Engineer: The target is a monooxygenase from Paracoccaceae: MNSPHFAGVLAKPVKAFVYAEMQVSVPFENAPWRDRNPVLKTQPGLLAKTWLSGLRTNTLGGFYAFDSVETAWAYALDVVPKTAIAVQAAPYTRVFNASQSEEANRYSNSPYFD

The starting antibody Fv, numbered sequentially along each chain, is: VH: QVQLQESGPGLVKPSETLSLTCTVSGGSVSSRLYFWGWIRQPPGKGLEWIGSIVHRLPPDYNPSLKSRVTISVDTSKNQFSLKMNSMTAADTAVYYCARQQFLVQPGGPFRYYNIFAYWGQGTLVTVSS VL: QSALTQPPSVSGAPGQRVAISCTGSSANIGGGNSFHWYQQLPRTAPKLLIYGGSNRPSGVPDRFSGSQSGTSASLVITGLQPEDEADYFCQSYDIYTFTSVFGTGTKVTVL

This is the structural model for those sequences.
């Protein structure tokens, strides 16, 4: 299928983003990314995760790029709440349309659109 | 204290669907503090986790059984249920329901425990013509 | 990985020490790096014996102890008693896939 016109950092065009964080007091050196990243490779529709460690907010989270709005919502509605239960932490989650902001992001040289 | 009790048929014919129900008392199946799980044990053999559910979220299944298992919650009866399709003699086992409990111990790295703290008494399901 | 590996059986005389191993396959098995142990007396449901590798719930005798390192865990019974004759299972949980896995089980026989 077609992928030549998507020369950015992602294997496919991004269609949605998820921002998600957990209210946990975990310094990033103790964050479980070595165990989590292999599992993320199997997450439906996930193109990339950028890990985020909050400065003075006691938060650990990520910014996620998805290949569809549907897979982004499935992660936000199904995975994030289960993770929050499992780690006993309050979550904060937002889902964003990427297609509608494509022109602005190309203008701003976002790597997700090149 | 929470108590769990399995109910359902003790005999199932090959190729048919098993349907079991776990009745919860002393607690609420709709509580999102806990996952509600099914575990089975063939006679003389080990424990096998089948799947677990938390209310209003998709269940999680043992990958080896996922294609033929459905777990659901009925809040009106304070129950959760197991359906397993295409039963064979290899599925003869004692079936347990259990409540899973999460614990977090502070410290770095964080330790996340998931234990099966409360179990039903188990119900034997035999698959036989 | 479909199951954690345990020896099928161990035995000892009353008063002796027995050890049961539990082995996973990689750092990703279990997800949370914690192993839990259950005792199953004949014809009963399993009962939590050790959690978090080494913690004893209230009511579990101190002759039961546990340890873990990497993808492996050990349950030790000292001062073996006749009532310790049972099946013992380890269990681990992957917090990222939300999956549980039990060990293959070990029968402890008291001679």
């Amino acid at each position: 299928m077609n992928s030549p016109h998507f020369a950015g950092v992602l294997a496919k065009p991004v269609k949605a983003f998820v921002y998600a964080e957990m209210q946990v007091s975990v310094p990033f050196e103790n964050a479980p990314w070595r165990d989590r990243n292999p599992v993320l490779k199997t997450q439906p529709g996930l193109l990339a995760k950028t890990w985020l460690s909050g400065l003075r907010t006691n938060t650990l989270g990520g910014f996620y790029a998805f290949d569809s709005v549907e897979t982004a919502w499935a992660y936000a509605l199904d995975v994030v709440p289960k993770t929050a239960i499992a780690v006993q932490a309050a979550p904060y989650t937002r889902v964003f349309n990427a297609s509608q902001s494509e022109e602005a992001n190309r203008y701003s040289n976002s790597p997700y659109f090149d | 204290q929470v108590q769990l009790q399995e109910s359902g048929p003790g005999l199932v014919k090959p190729s048919e669907t098993l349907s079991l129900t776990c009745t919860v008392s002393g607690g609420s199946v709709s509580s999102r503090l806990y996952f509600w799980g099914w575990i089975r044990q063939p006679p003389g053999k080990g424990l096998e986790w089948i799947g677990s559910i938390v209310h209003r979220l998709p269940p999680d299944y043992n990958p080896s059984l996922k294609s033929r298992v459905t777990i659901s919650v009925d809040t009106s009866k304070n129950q959760f249920s197991l359906k397993m399709n295409s039963m064979t003699a290899a599925d003869t086992a004692v079936y347990y329901c259990a409540r899973q409990q999460f614990l977090v111990q502070p410290g770095g790295p964080f330790r996340y425990y998931n234990i099966f703290a409360y179990w039903g008494q188990g119900t034997l399901v035999t698959v036989s013509s | 990985q479909s199951a954690l590996t345990q020896p099928p059986s161990v035995s000892g005389a009353p008063g002796q020490r027995v050890a049961i191993s539990c082995t996973g396959s990689s750092a990703n098995i279990g997800g949370g790096n914690s192993f839990h142990w259950y005792q199953q007396l004949p014809r009963t449901a399993p009962k939590l014996l050790i959690y978090g590798g080494s913690n004893r719930p209230s009511g579990v005798p101190d002759r039961f102890s546990g340890s873990q390192s990497g993808t492996s865990a050990s349950l030790v019974i000292t001062g073996l008693q006749p009532e310790d004759e049972a099946d013992y299972f380890c269990q681990s949980y992957d917090i990222y896939t939300f999956t549980s896995v039990f060990g293959t089980g070990t029968k402890v026989t008291v001679l």

Analyst: Every structure and outcome here is computed, with none measured in an assay.

Engineer: The first step pairs heavy-chain L57F with light-chain Y96G. L57 rests on target P81 and K82, while Y96 contacts target P32, R36 and V39. Does the variant bind more poorly than the start?

Analyst: Yes, far more poorly in the prediction, so the start remains the running best. No reliable binding arrangement emerges. Losing the tyrosine ring or crowding position 57 could each be responsible.

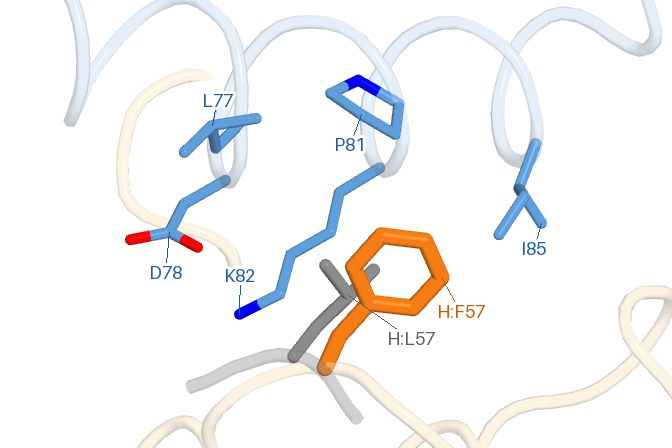
Heavy-chain L57F, with the old side chain gray, the new one orange, and target residues including P81 and K82 blue. In every panel, a dashed line is a polar contact in that particular model; some don't hold up in repeat predictions, and the text doesn't count them.

Engineer: Heavy-chain R32 grazes target I85, and heavy-chain Y113 has no stable contact. What affinity change is expected from R32Q with Y113T?

Analyst: A predicted increase, and both carry forward. Q32 still grazes I85 and T113 makes no stable contact, so their own contacts don't explain it. Elsewhere, heavy-chain P109 and F110 gain target V26 and M22, while contacts with target I85 and A86 drop away. The effect may be indirect.

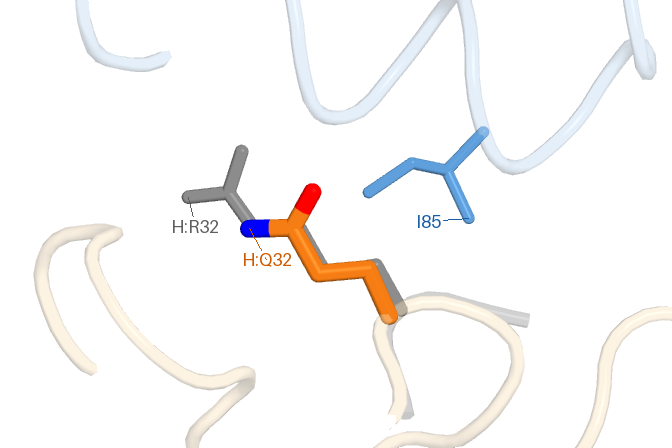
Heavy-chain R32Q beside target I85.

Engineer: Heavy-chain D60 forms a salt bridge with target K82, close to the like-charged target D78. Suppose D60E is introduced. What happens?

Analyst: Predicted binding weakens, so D60 stays. Both the salt bridge and the nearby like charge persist. The longer glutamate may fit this spot less well, though the contacts show no difference.

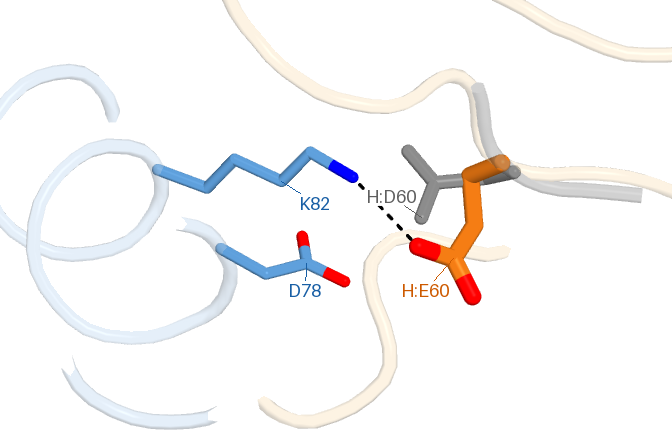
Heavy-chain D60E with target D78 and K82.

Engineer: In the running best, light-chain Y96 lies against target D35, R36 and V39. Say it becomes Y96F. Gain, loss or no real change?

Analyst: A predicted gain, and F96 is kept. It retains those contacts and adds target P32 and a backbone hydrogen bond to R36, both of which tyrosine also makes in the starting design. The replacement removes only a hydroxyl, so this patch probably prefers a ring without a polar tip.

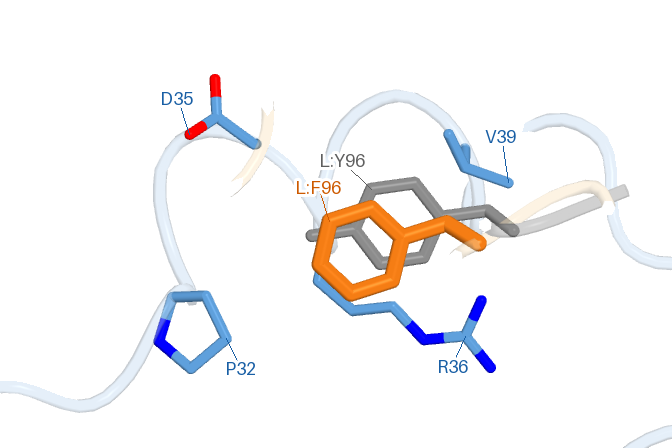
Light-chain Y96F with target P32, D35, R36 and V39.

Engineer: Next come heavy-chain L33N and P58S with light-chain G32V. Only P58 has stable contacts, touching target D78 and making a backbone hydrogen bond to target K82. Is binding poorer than for the running best?

Analyst: No, predicted binding is comparable, and none is kept. S58 hydrogen-bonds to D78 and K82, V32 meets target P32, and N33 brushes target I85 and Q88. Losses elsewhere, including the heavy-chain F102 backbone bond to Q88, may offset these additions.

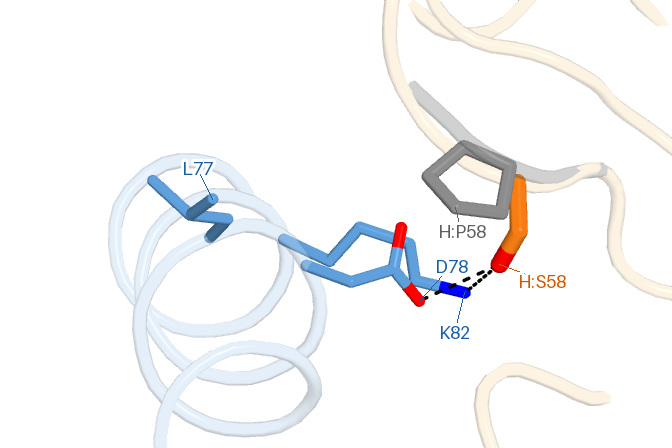
Heavy-chain P58S with target L77, D78 and K82.

Engineer: Heavy-chain F102 covers target I85 and A86 and bonds through its backbone to Q88. Light-chain G30 grazes target D35, and light-chain F98 sits on target V79, K82 and T83. What is expected from F102L, G30T and F98W together?

Analyst: A large drop in predicted affinity, so all are discarded. The model cannot place the binder with confidence. Shrinking one phenylalanine and enlarging the other may spoil the fit along the target helix, but no single replacement can be blamed.

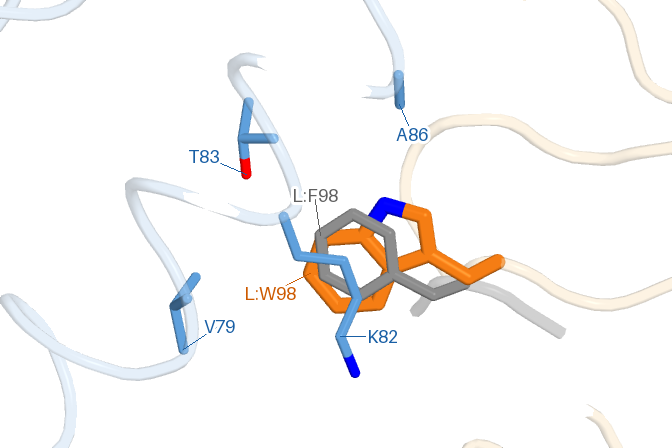
Light-chain F98W with target V79, K82, T83 and A86.

Engineer: Heavy-chain R111 makes no lasting contact with the target. What would R111K do to binding?

Analyst: Probably little, by the prediction, and R111 stays. Lysine makes no lasting contact either and preserves the charge, which may be why it is tolerated.

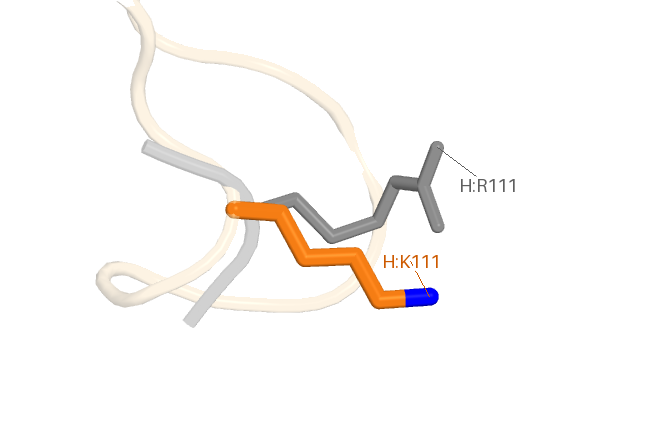
Heavy-chain R111K, with no target residue near enough to draw.

Engineer: Heavy-chain L103 brushes target Q88, and light-chain T97 rests on target V39. With L103R and T97K, is it gain, loss or no real change?

Analyst: A predicted loss, so neither is kept. R103 has no stable contact, K97 still meets V39, and heavy-chain Y112 loses target V87. A charged lysine may suit the nonpolar valine poorly, or arginine may disturb its own loop.

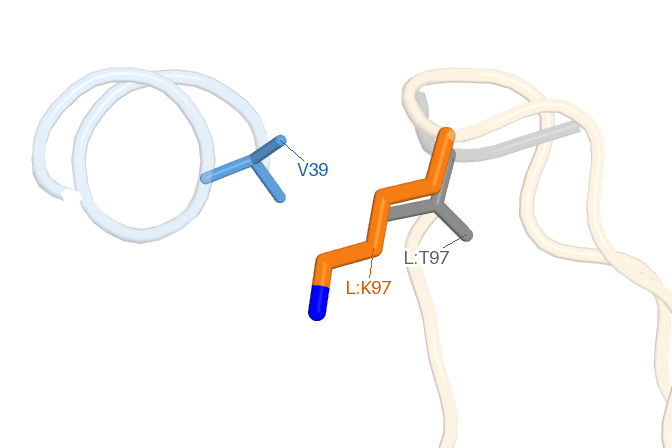
Light-chain T97K beside target V39.

Engineer: Now heavy-chain P58S comes alone, replacing the proline against target D78 and K82. Does it bind more poorly than the running best?

Analyst: No, modelled binding is about the same, and P58 stays. Serine again hydrogen-bonds to both residues, but heavy-chain P109 loses target V26 and light-chain F96 loses its backbone bond to target R36. The new bonds may also do little more than replace bonds to water.

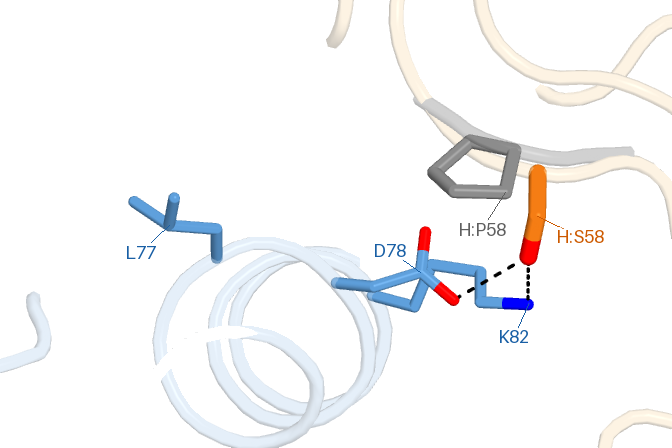
Heavy-chain P58S near target L77, D78 and K82.

Engineer: Heavy-chain Y112 lies on target V87, light-chain G31 grazes target D35, and light-chain F98 covers target V79, K82 and T83. What change is expected from Y112S, G31N and F98N?

Analyst: A large decrease in computed affinity, so the running best stands. S112 hydrogen-bonds to the backbone of target A86 and N31 contacts D35, but N98 only skims K82, and light-chain F96 loses target V39. Small polar side chains probably cannot replace the surface that the two rings bury.

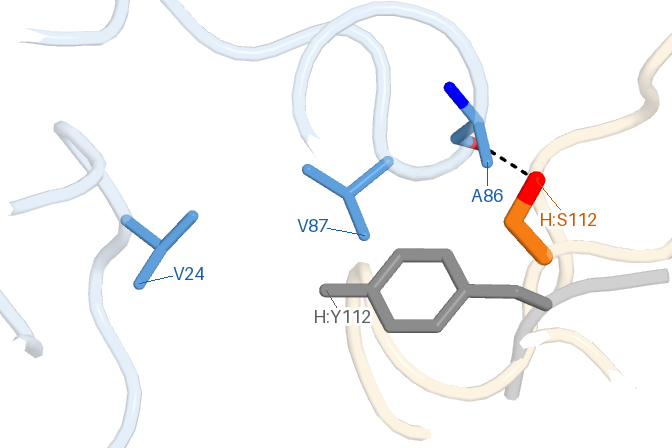
Heavy-chain Y112S with target V24, A86 and V87.

Engineer: Suppose heavy-chain P58S joins light-chain G32V and D94N. P58 contacts target D78 and K82, while the other two have no stable contact. What happens?

Analyst: Predicted binding improves, and all three carry forward. S58 hydrogen-bonds to D78 and K82, V32 rests on target P32, and N94 has no stable contact. P58S changes little alone, or with G32V and heavy-chain L33N, so removing the charge at 94 may matter. However, no step isolates D94N, and the combination may be what helps.

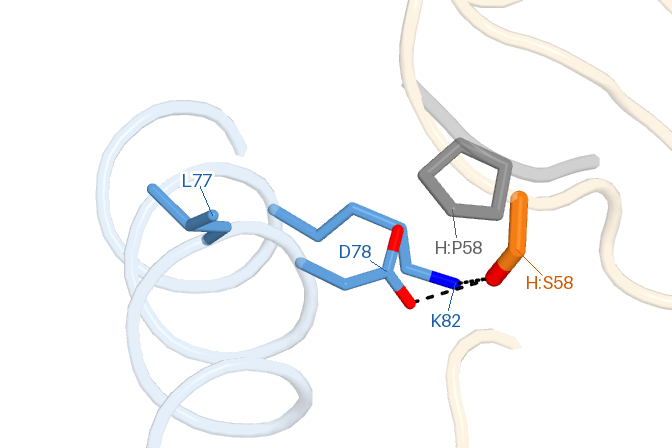
Heavy-chain P58S alongside target L77, D78 and K82.

Engineer: Take heavy-chain L33I, L57I and F102Y. L33 grazes target I85, L57 touches target P81 and K82, and F102 covers target I85, A86 and Q88. Gain, loss or no real change?

Analyst: A predicted loss, and none is kept. I33 brushes I85 and Q88, I57 adds target D78, and Y102 trades I85 for target V87. Further contacts appear elsewhere, so the loss has no obvious cause. Isoleucine's branching near the backbone or the shifted ring might fit less well.

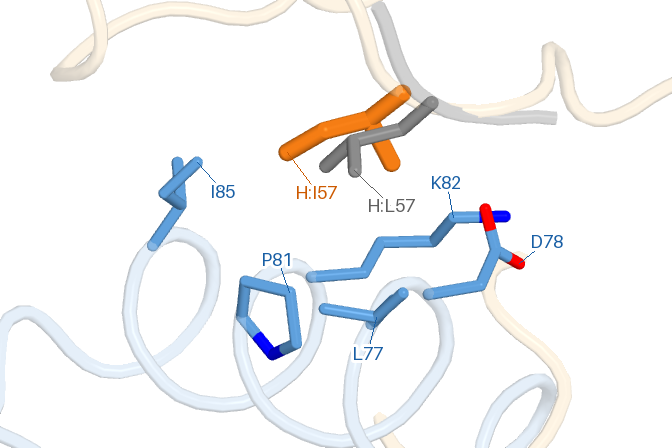
Heavy-chain L57I with target residues including D78, P81 and K82.

Engineer: Heavy-chain L57 sits on target P81 and K82, and light-chain G30 skims target D35. Does L57A with G30Y bind more poorly than the running best?

Analyst: Yes, according to the prediction, so both are dropped. A57 keeps K82 but loses P81. Y30 settles against D35, while light-chain V32 loses target P32. Alanine may be too short, or tyrosine may displace its loop.

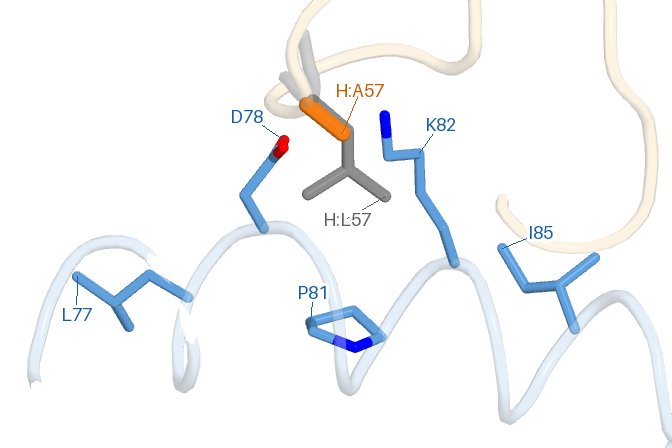
Heavy-chain L57A with target residues including P81 and K82.

Engineer: Heavy-chain P59 just reaches target K82, and light-chain F96 spans target P32, D35, R36 and V39. What is the expected affinity change for P59L with F96L?

Analyst: A large predicted decrease, so neither is kept. L59 has no stable contact, and L96 loses P32 while keeping the rest. Leucine may cover this patch less well than a ring, though losing the proline could also loosen the heavy-chain loop.

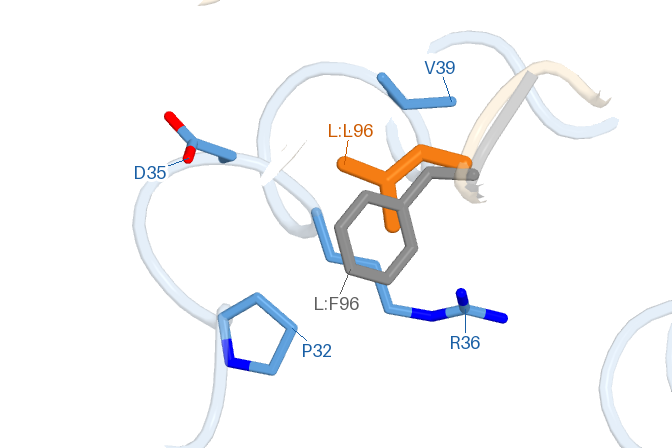
Light-chain F96L with target P32, D35, R36 and V39.

Engineer: Say heavy-chain F102Y and F110P come with light-chain G31I. F102 contacts target I85, A86 and Q88, F110 touches target V26, and G31 has a backbone hydrogen bond to target D35. Gain, loss or no real change?

Analyst: No real change in predicted binding, so the running best stands. Y102 lies on target V87 and Q88, P110 only brushes target S25, and I31 keeps the backbone bond. New contacts from heavy-chain F35 and N114 to target A86 may compensate for those lost.

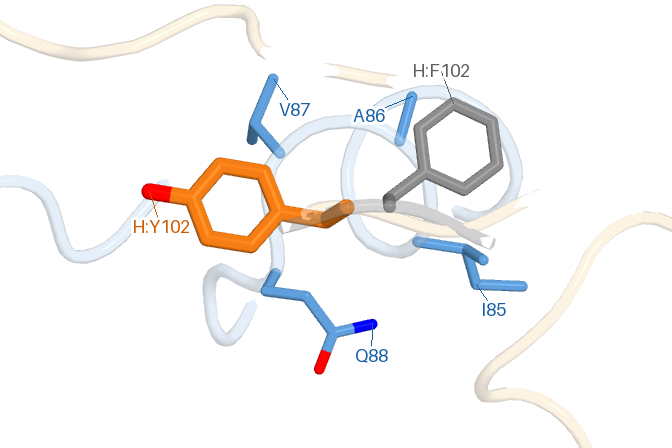
Heavy-chain F102Y with target I85, A86, V87 and Q88.

Engineer: Which design is best overall?

Analyst: The one carrying heavy-chain R32Q, P58S and Y113T with light-chain G32V, D94N and Y96F. It is predicted to bind far better than the start, with a confidently modelled interface: VH: QVQLQESGPGLVKPSETLSLTCTVSGGSVSSQLYFWGWIRQPPGKGLEWIGSIVHRLSPDYNPSLKSRVTISVDTSKNQFSLKMNSMTAADTAVYYCARQQFLVQPGGPFRYTNIFAYWGQGTLVTVSS VL: QSALTQPPSVSGAPGQRVAISCTGSSANIGGVNSFHWYQQLPRTAPKLLIYGGSNRPSGVPDRFSGSQSGTSASLVITGLQPEDEADYFCQSYNIFTFTSVFGTGTKVTVL

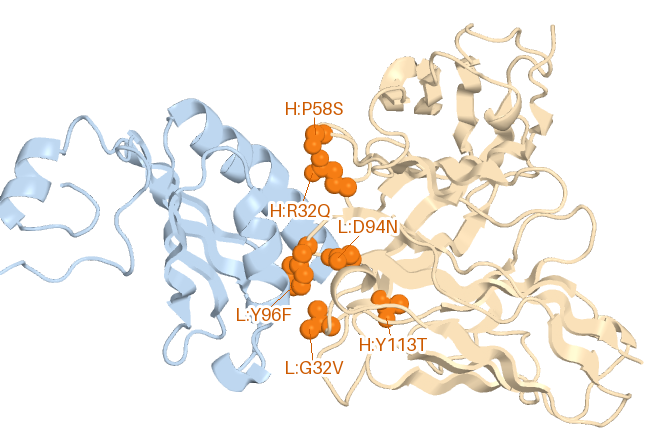
The final complex, with the target pale blue, the binder pale orange, and side chains that differ from the start as orange spheres.

Engineer: What does this target want from a binder?

Analyst: The predictions favor nonpolar rings against two helical patches. On target P32, D35, R36 and V39, phenylalanine is the best residue tried at light-chain 96, flanked by light-chain V32 and T97. Along target V79 to Q88, light-chain F98 and heavy-chain F35, F102 and Y112 supply the rings, with heavy-chain V54 and L57 alongside. Support for keeping L57, F98, F102 and Y112 comes only from combined replacements, and tyrosine at 102 is tolerated in one combination.

At target K82, the predictions favor a salt bridge from the shorter aspartate at heavy-chain 60. Heavy-chain 58 accepts proline or serine, and the ring at heavy-chain 110 appears dispensable in one combination.

The predictions disfavor combinations that shrink light-chain 96, alter light-chain F98 or heavy-chain L57, or put positive charges at light-chain 97 and heavy-chain 103. Extra contacts alone do not assure better predicted binding, and replacements with little direct contact can still help.